# Reading a nanobody interface, substitution by substitution

The target is a putative pre-16S rRNA nuclease from Candidatus Woesebacteria, possibly just one domain of it.

Target sequence: MKILGVDYGRKKIGLALAEGPLAEPFLVVRGKSPEELKRKVAQIVEKEAIDKIVMGISEGEMAKETKIFGESLKRKLNIPLEFFDETLTSQDATHLSILAGVKRQKRKSFEDAYAASLMLQSYLERSQNV

Starting nanobody, numbered sequentially along the chain: QVQLQESGGGLVQAGGSLRLSCAASGNTDSIVRMGWYRQAPGKERELVASIADLGGTLYADSVKGRFTISRDNAKNTVYLQMNSLKPEDTAVYYCAALLMYPENGDPDILRFEYYWGQGTQVTVSS

Backbone model:
Amino acid sequence: MKILGVDYGRKKIGLALAEGPLAEPFLVVRGKSPEELKRKVAQIVEKEAIDKIVMGISEGEMAKETKIFGESLKRKLNIPLEFFDETLTSQDATHLSILAGVKRQKRKSFEDAYAASLMLQSYLERSQNV
Amino acid sequence: QVQLQESGGGLVQAGGSLRLSCAASGNTDSIVRMGWYRQAPGKERELVASIADLGGTLYADSVKGRFTISRDNAKNTVYLQMNSLKPEDTAVYYCAALLMYPENGDPDILRFEYYWGQGTQVTVSS
């Protein structure tokens, strides 16, 4: 079962992938609009044969935009999509250490993909305890 | 598209020391972290230590204070200094690199991918 973790943003999306119990950073996708980003994510979902999407959601104005994007993506793809509160990750301190010392030019993109992997990993650990 | 060459493994008595080296070649500018993992017989592969481009380090609890990861000025080679070795450190040690690069040359899609060395055996006798 291939699960895609999504960390939505207006101009860029961090993606993580899990084919088993471990989530890993996968892609960062840039676009000029939510519609362009949706098209690119949909293409990735089809190319990689993704079975389920887990979207990280947090507080604030971005939460509304994230939900709109996720519902639109769900309608386009006809695969399961679940929202997950990304503020609940248990490995934040370890992953902040991983970001330290990454070159500035790479750091923003690495941070986005890694945030998606943190969120997806937390989702998998909670699901495994069901 | 990197190749990783490990060296420095071997047989050592408990309390001894070894230094592992990993030289990276190919698309090394795409590397964001390098590190060492180990796998003992019948066990899952586990992180030992990793280091970022500019020197941020991470260690497994079981090796803190005994092992030191470092990166040379060329940043193409990482080292693992292993001191106060114990029989429990016996494993195959794998160098790993996490790369970030454009997918199919598209700067709007950045791919993350792990590359692995062949592994080097470390055996600590009691």

All structures and binding effects here are computed predictions, not laboratory measurements.

## 1. I31F/S50T

In the binder's CDR1, the I31 backbone hydrogen-bonds to target K106, while S50 in CDR2 has no lasting contact. What does enlarging both do?

Result: Predicted affinity rises, and this mutant becomes the baseline. F31 keeps the bond, T50 grazes target I98, and binder V32 and F112 reach target V102 and S109, respectively. Neither substitution can be credited alone.

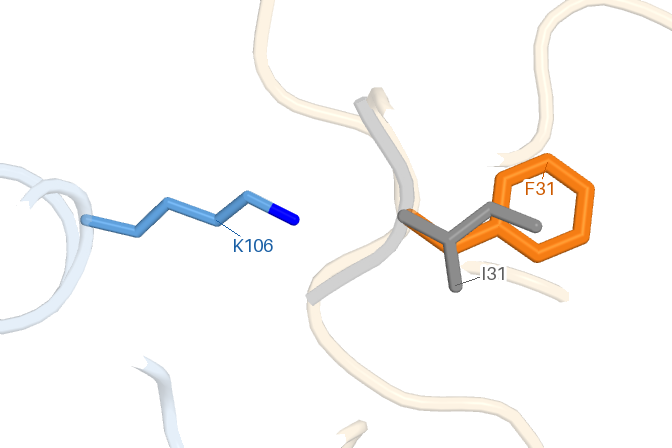
I31F beside target K106, with the old side chain gray, the new one orange and target residues blue. The close-ups each come from a single predicted structure, whose polar contacts are dashed; only those that persist from model to model count as bonds in the text.

## 2. R111Y

CDR3's R111 rests against target L27, on a strand. Can an aromatic ring take over?

Result: Predicted affinity falls sharply, and the baseline stays. The mutant has no reliable pose, so the cause is unclear.

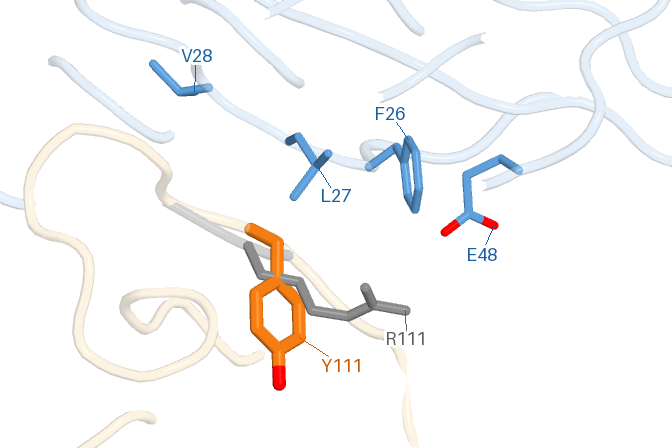
R111Y with target F26, L27, V28 and E48.

## 3. L110V

CDR3's L110 pairs backbone to backbone with target V28. Does its side-chain size matter?

Result: Predicted affinity holds steady, so leucine stays. Valine makes the same hydrogen bond, suggesting that the main chain does the work.

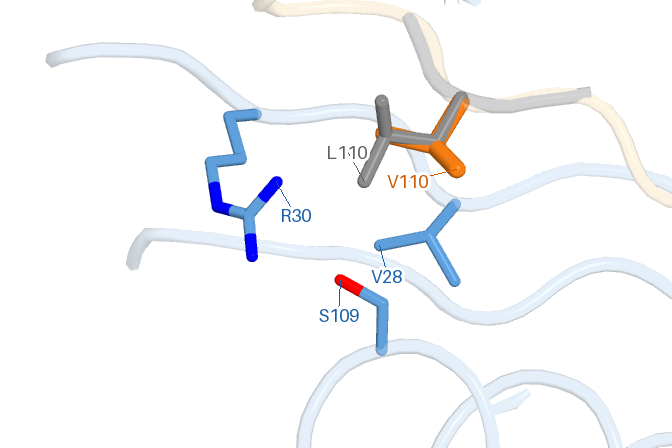
L110V with target V28, R30 and S109.

## 4. R33F

CDR1's R33 hydrogen-bonds to the backbone of target I98 and lies against I98 and F110. What if phenylalanine replaces it?

Result: Predicted affinity is essentially unchanged, as is the baseline. F33 retains only target F110, but binder D53 gains a backbone bond to target G101, perhaps compensating.

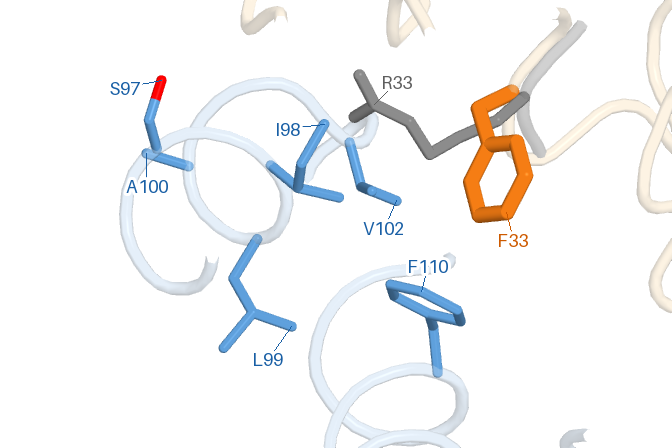
R33F with target I98, V102, F110 and their neighbors.

## 5. A52S

CDR2's A52 nestles against target G101 and V102. How does an added hydroxyl fare?

Result: Predicted affinity falls, and alanine stays. S52 makes no lasting contact, although binder L54 picks up target V102. This nonpolar spot probably offers a hydroxyl little.

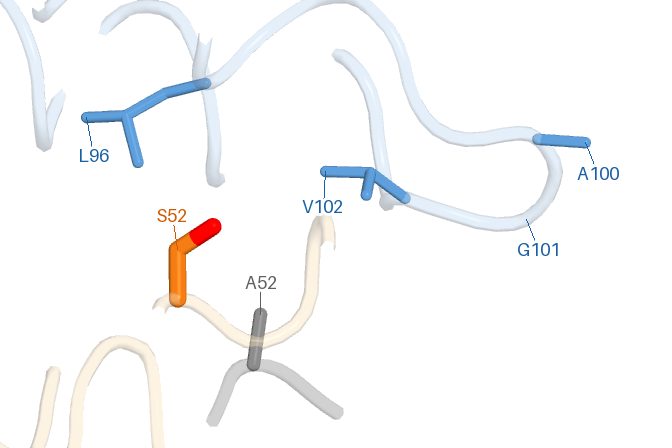
A52S with target L96, A100, G101 and V102.

## 6. R33L

Binder R33 still bonds to target I98 and touches F110. What happens with leucine?

Result: Predicted affinity rises, giving a new baseline. L33 keeps target F110, while binder D53 bonds to target G101, and binder L58 and L98 reach target I98 and P25, respectively. Phenylalanine brought no gain, so leucine's compact shape probably matters along with its hydrophobicity.

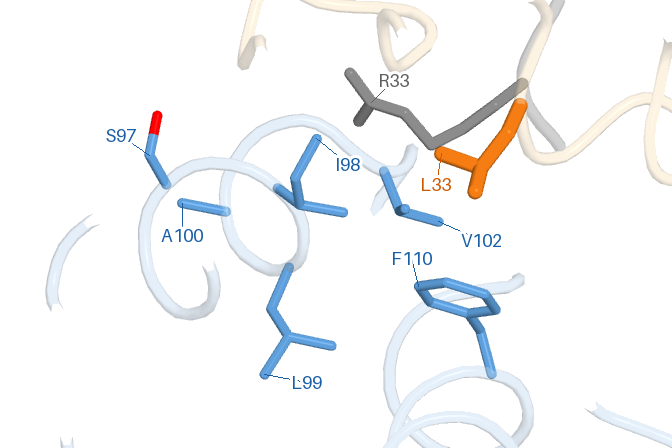
R33L with target I98, V102, F110 and their neighbors.

## 7. A52Q/L54F/D108E

In CDR2, A52 touches target G101 and V102, and L54 bonds to the G101 backbone and touches K103. CDR3's D108 pairs with the target R30 backbone and forms a salt bridge with K40. Is there room for larger residues?

Result: Predicted affinity falls steeply, and the mutant is dropped. Q52 shifts to target F110, F54 shifts to V102, and the backbone bonds to G101 vanish. E108 keeps its contacts but nears the like-charged target E36. CDR2 crowding, repulsion or both may be responsible.

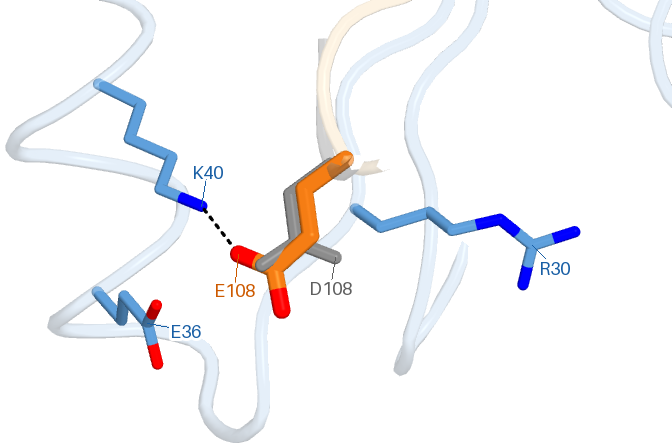
D108E with target R30, E36 and K40.

## 8. S30K/F31I

CDR1's S30 skims target K106, to which the F31 backbone bonds. What comes of adding a lysine and restoring isoleucine?

Result: Predicted affinity barely moves, and the baseline stands. Both contacts persist, suggesting that neither depends much on the side chain.

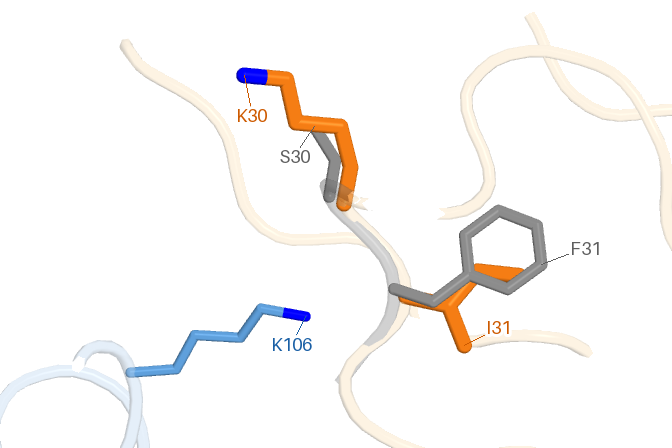
F31I and S30K beside target K106.

## 9. D53E/D108K/L110I

CDR2's D53 bonds to the target G101 backbone, touches K103 and forms a salt bridge with K106. Binder D108 and L110 pair with target R30 and V28, and D108 also bridges to K40. What do a longer acid, a reversed charge and a shifted branch do?

Result: Predicted affinity rises, and all three enter the baseline. E53 adds a hydrogen bond to the target K103 backbone and lies along K106. The strand pairing survives, though the K40 bridge goes. Glutamate's reach may help, but its share is not isolated.

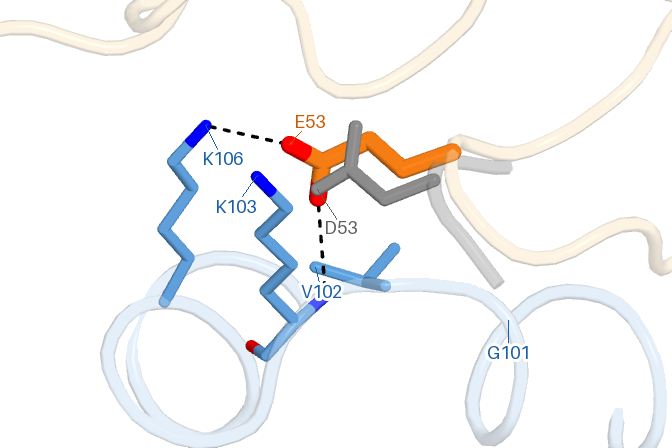
D53E with target G101, V102, K103 and K106.

## 10. E53D/I110L

Binder E53 engages target G101, K103 and K106, and binder I110 pairs with target V28. What if both revert while K108 remains?

Result: Predicted affinity falls, so the baseline is kept. D53 retains the hydrogen bonds and salt bridge but no longer lies along K106, and framework Y37 leaves target L22. The lysine alone apparently does not deliver the whole preceding gain.

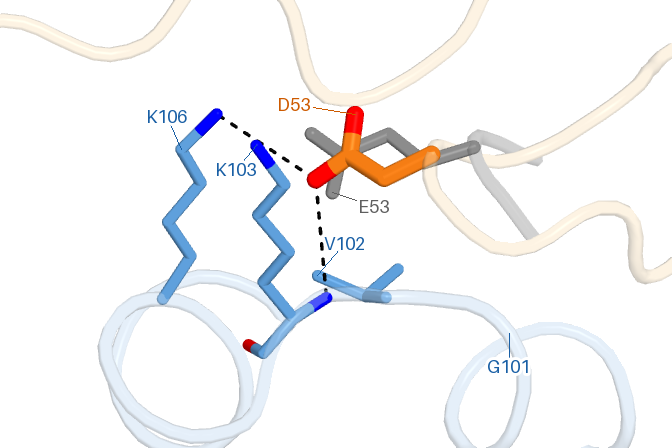
E53D with target G101, V102, K103 and K106.

## 11. L54I/L98Q/P107Q

Binder L54 meets target G101 and K103. In CDR3, L98 touches target P25 and P107 brushes R30. How do an isomer and two amides fare?

Result: Predicted affinity falls, and none is retained. All three positions keep their partners, so their contacts explain little. Binder R111 does approach the like-charged target K47, which may contribute.

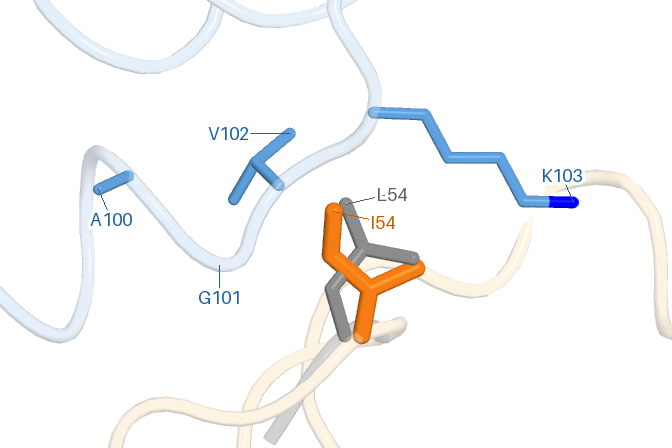
L54I with target A100, G101, V102 and K103.

## 12. A52Y/K108L/I110W

Binder A52 touches target G101, while binder K108 and I110 pair with target R30 and V28. What does more hydrophobic bulk do?

Result: A large fall in predicted affinity leaves the baseline in place. Y52 adds target I98 and F110, and W110 hydrogen-bonds to target S109, but binder D29 and F31 lose their bonds to target K106. The large rings may displace CDR1.

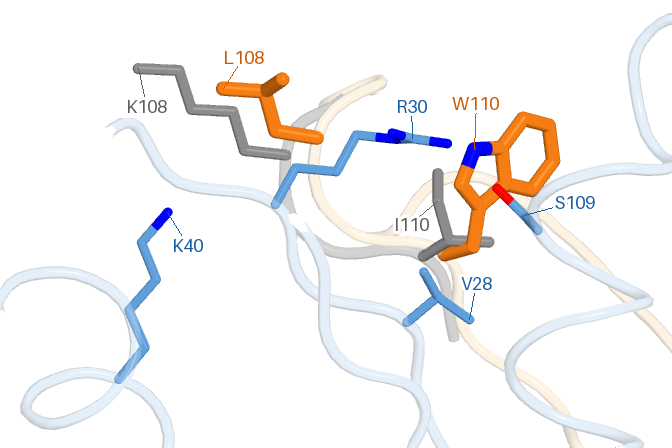
I110W and K108L with target V28, R30, K40 and S109.

## 13. F112L

CDR3's F112 sits between target strand residues P25 to V28 and helix residues S109, F110 and A113, bonding to the F26 backbone. Can leucine do the same job?

Result: Predicted affinity falls sharply, so phenylalanine stays. L112 keeps the bond but loses target L27, V28 and S109, and bonds from CDR1 and CDR2 also lapse. The ring probably fills this pocket and steadies the whole pose.

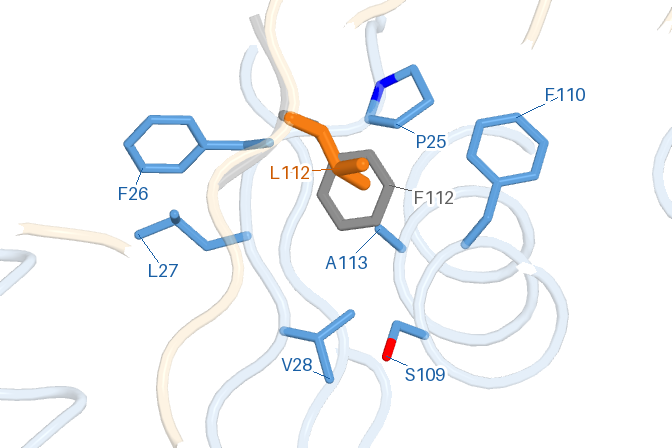
F112L with target P25, F26, L27, V28, S109, F110 and A113.

## 14. F31G/I110V/R111E

Binder F31 and I110 use their backbones to bond to target K106 and V28, and binder R111 touches target L27. What follows from trimming two side chains and reversing a charge?

Result: Predicted affinity falls far below the baseline, which is kept. No dependable pose emerges. Valine was tolerated at 110 earlier and tyrosine was not at 111, so losing arginine is a suspect, though glycine could also loosen CDR1.

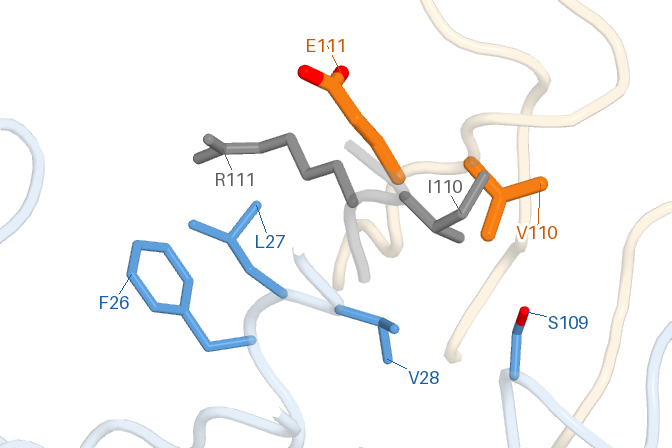
I110V and R111E, overlaid on the earlier design's pose, with target F26, L27, V28 and S109.

## 15. L33G/G56E/L58N

Binder L33 touches target F110. In CDR2, G56 skims target S97, I98 and G101, and L58 leans on T94 and I98. What if this face becomes less hydrophobic?

Result: Predicted affinity falls heavily, and the mutant is discarded. G33 loses contact, while E56 and N58 only graze the target. Stripping nonpolar cover from I98 and F110 is a plausible cause.

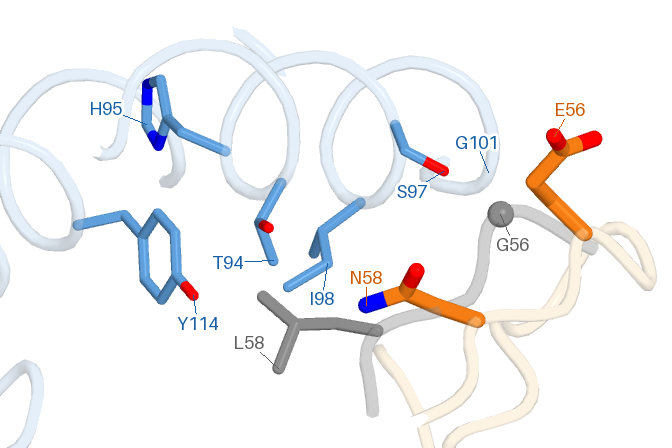
L58N and G56E with target T94, H95, S97, I98, G101 and Y114.

## 16. E53D/L58Y/E103D

Binder E53 engages target G101, K103 and K106, and binder L58 meets target T94 and I98. CDR3's E103 brushes target L27 and K47. How do shorter acids combine with a ring?

Result: Predicted affinity stays about level, and the baseline remains. D53 lies less closely along K106, and D103 loses contact. Y58 touches target H95 and I98, and binder D106 bridges to target K40, so gains may offset losses.

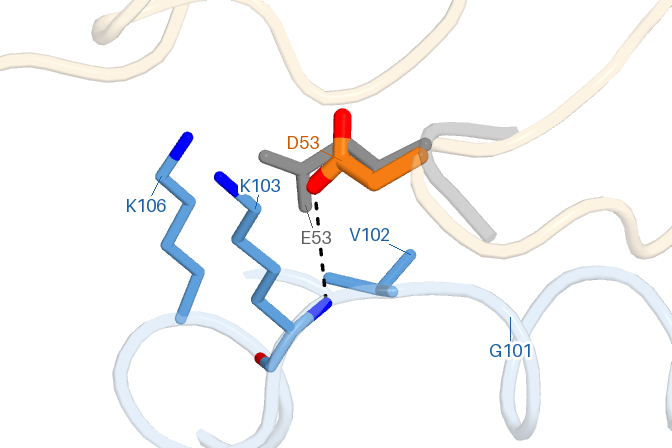
E53D with target G101, V102, K103 and K106.

## 17. D29E

The backbone of CDR1's D29 bonds to target K106. Does lengthening this acid matter?

Result: Predicted affinity shows no clear change, so aspartate stays. Binder positions 29 and 31 both lose their bonds to K106, suggesting that these are dispensable here.

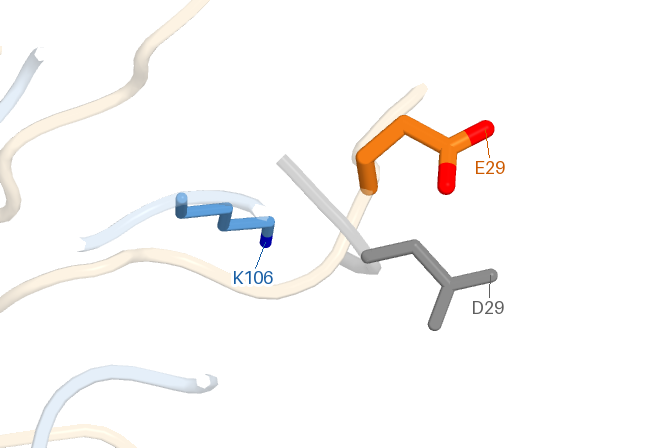
D29E beside target K106.

## 18. L33Y/T57I

Binder L33 touches target F110, and CDR2's T57 grazes target T94, S97 and I98. What do tyrosine and isoleucine bring?

Result: Predicted affinity falls, and the baseline holds. Both positions keep their partners, while binder V32 leaves target K106. Leucine may again fit better than a ring, but T57I could share the blame.

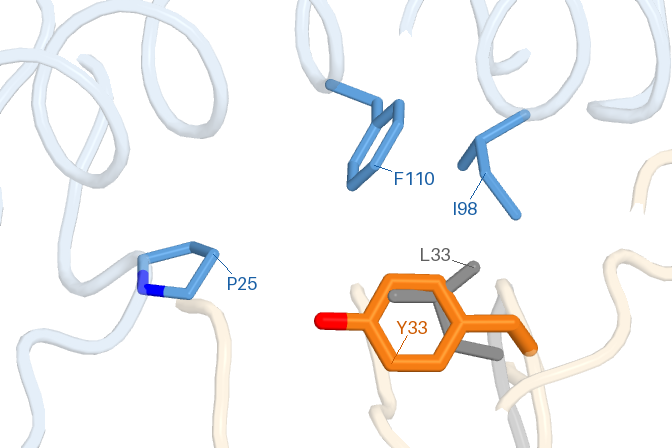
L33Y with target P25, I98 and F110.

## What this target wants

The best design is mutant 9, carrying I31F/R33L/S50T/D53E/D108K/L110I. Its modelled interface is confident, and its predicted affinity is far above the starting nanobody's.

Final sequence: QVQLQESGGGLVQAGGSLRLSCAASGNTDSFVLMGWYRQAPGKERELVATIAELGGTLYADSVKGRFTISRDNAKNTVYLQMNSLKPEDTAVYYCAALLMYPENGDPKIIRFEYYWGQGTQVTVSS

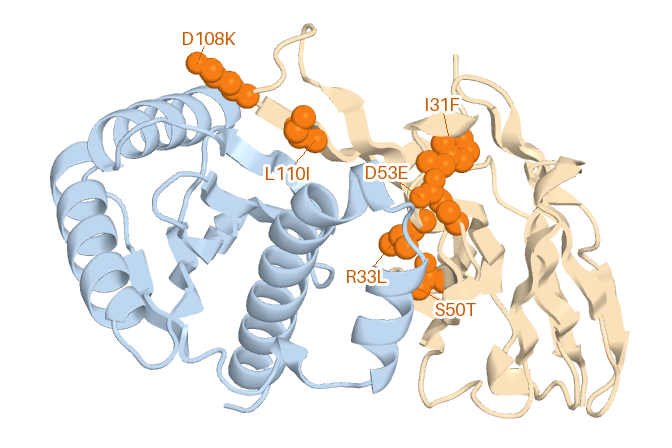
The final complex, with the target pale blue, the binder pale orange and side chains that differ from the start as orange spheres.

The predictions favor a CDR3 that pairs with the target strand through the backbones of binder positions 108, 110 and 112. Phenylalanine at 112 fills the pocket between strand and helix, and arginine is the safest choice at 111. Position 110 accepts modest aliphatic residues, and 108 can do without its salt bridge.

Against target I98 and F110, the predictions favor nonpolar cover, with leucine at binder position 33 and leucine, or possibly tyrosine, at 58. Beside target G101 to K106, they favor alanine at binder position 52, leucine at 54 and an acid at 53, tentatively glutamate.

The changes to avoid are shrinking binder F112, replacing R111 and adding a hydroxyl at 52. Bulk at 52, 54 or 110 and stripping the leucines at 33 and 58 also accompany large predicted losses, though only in combined mutants.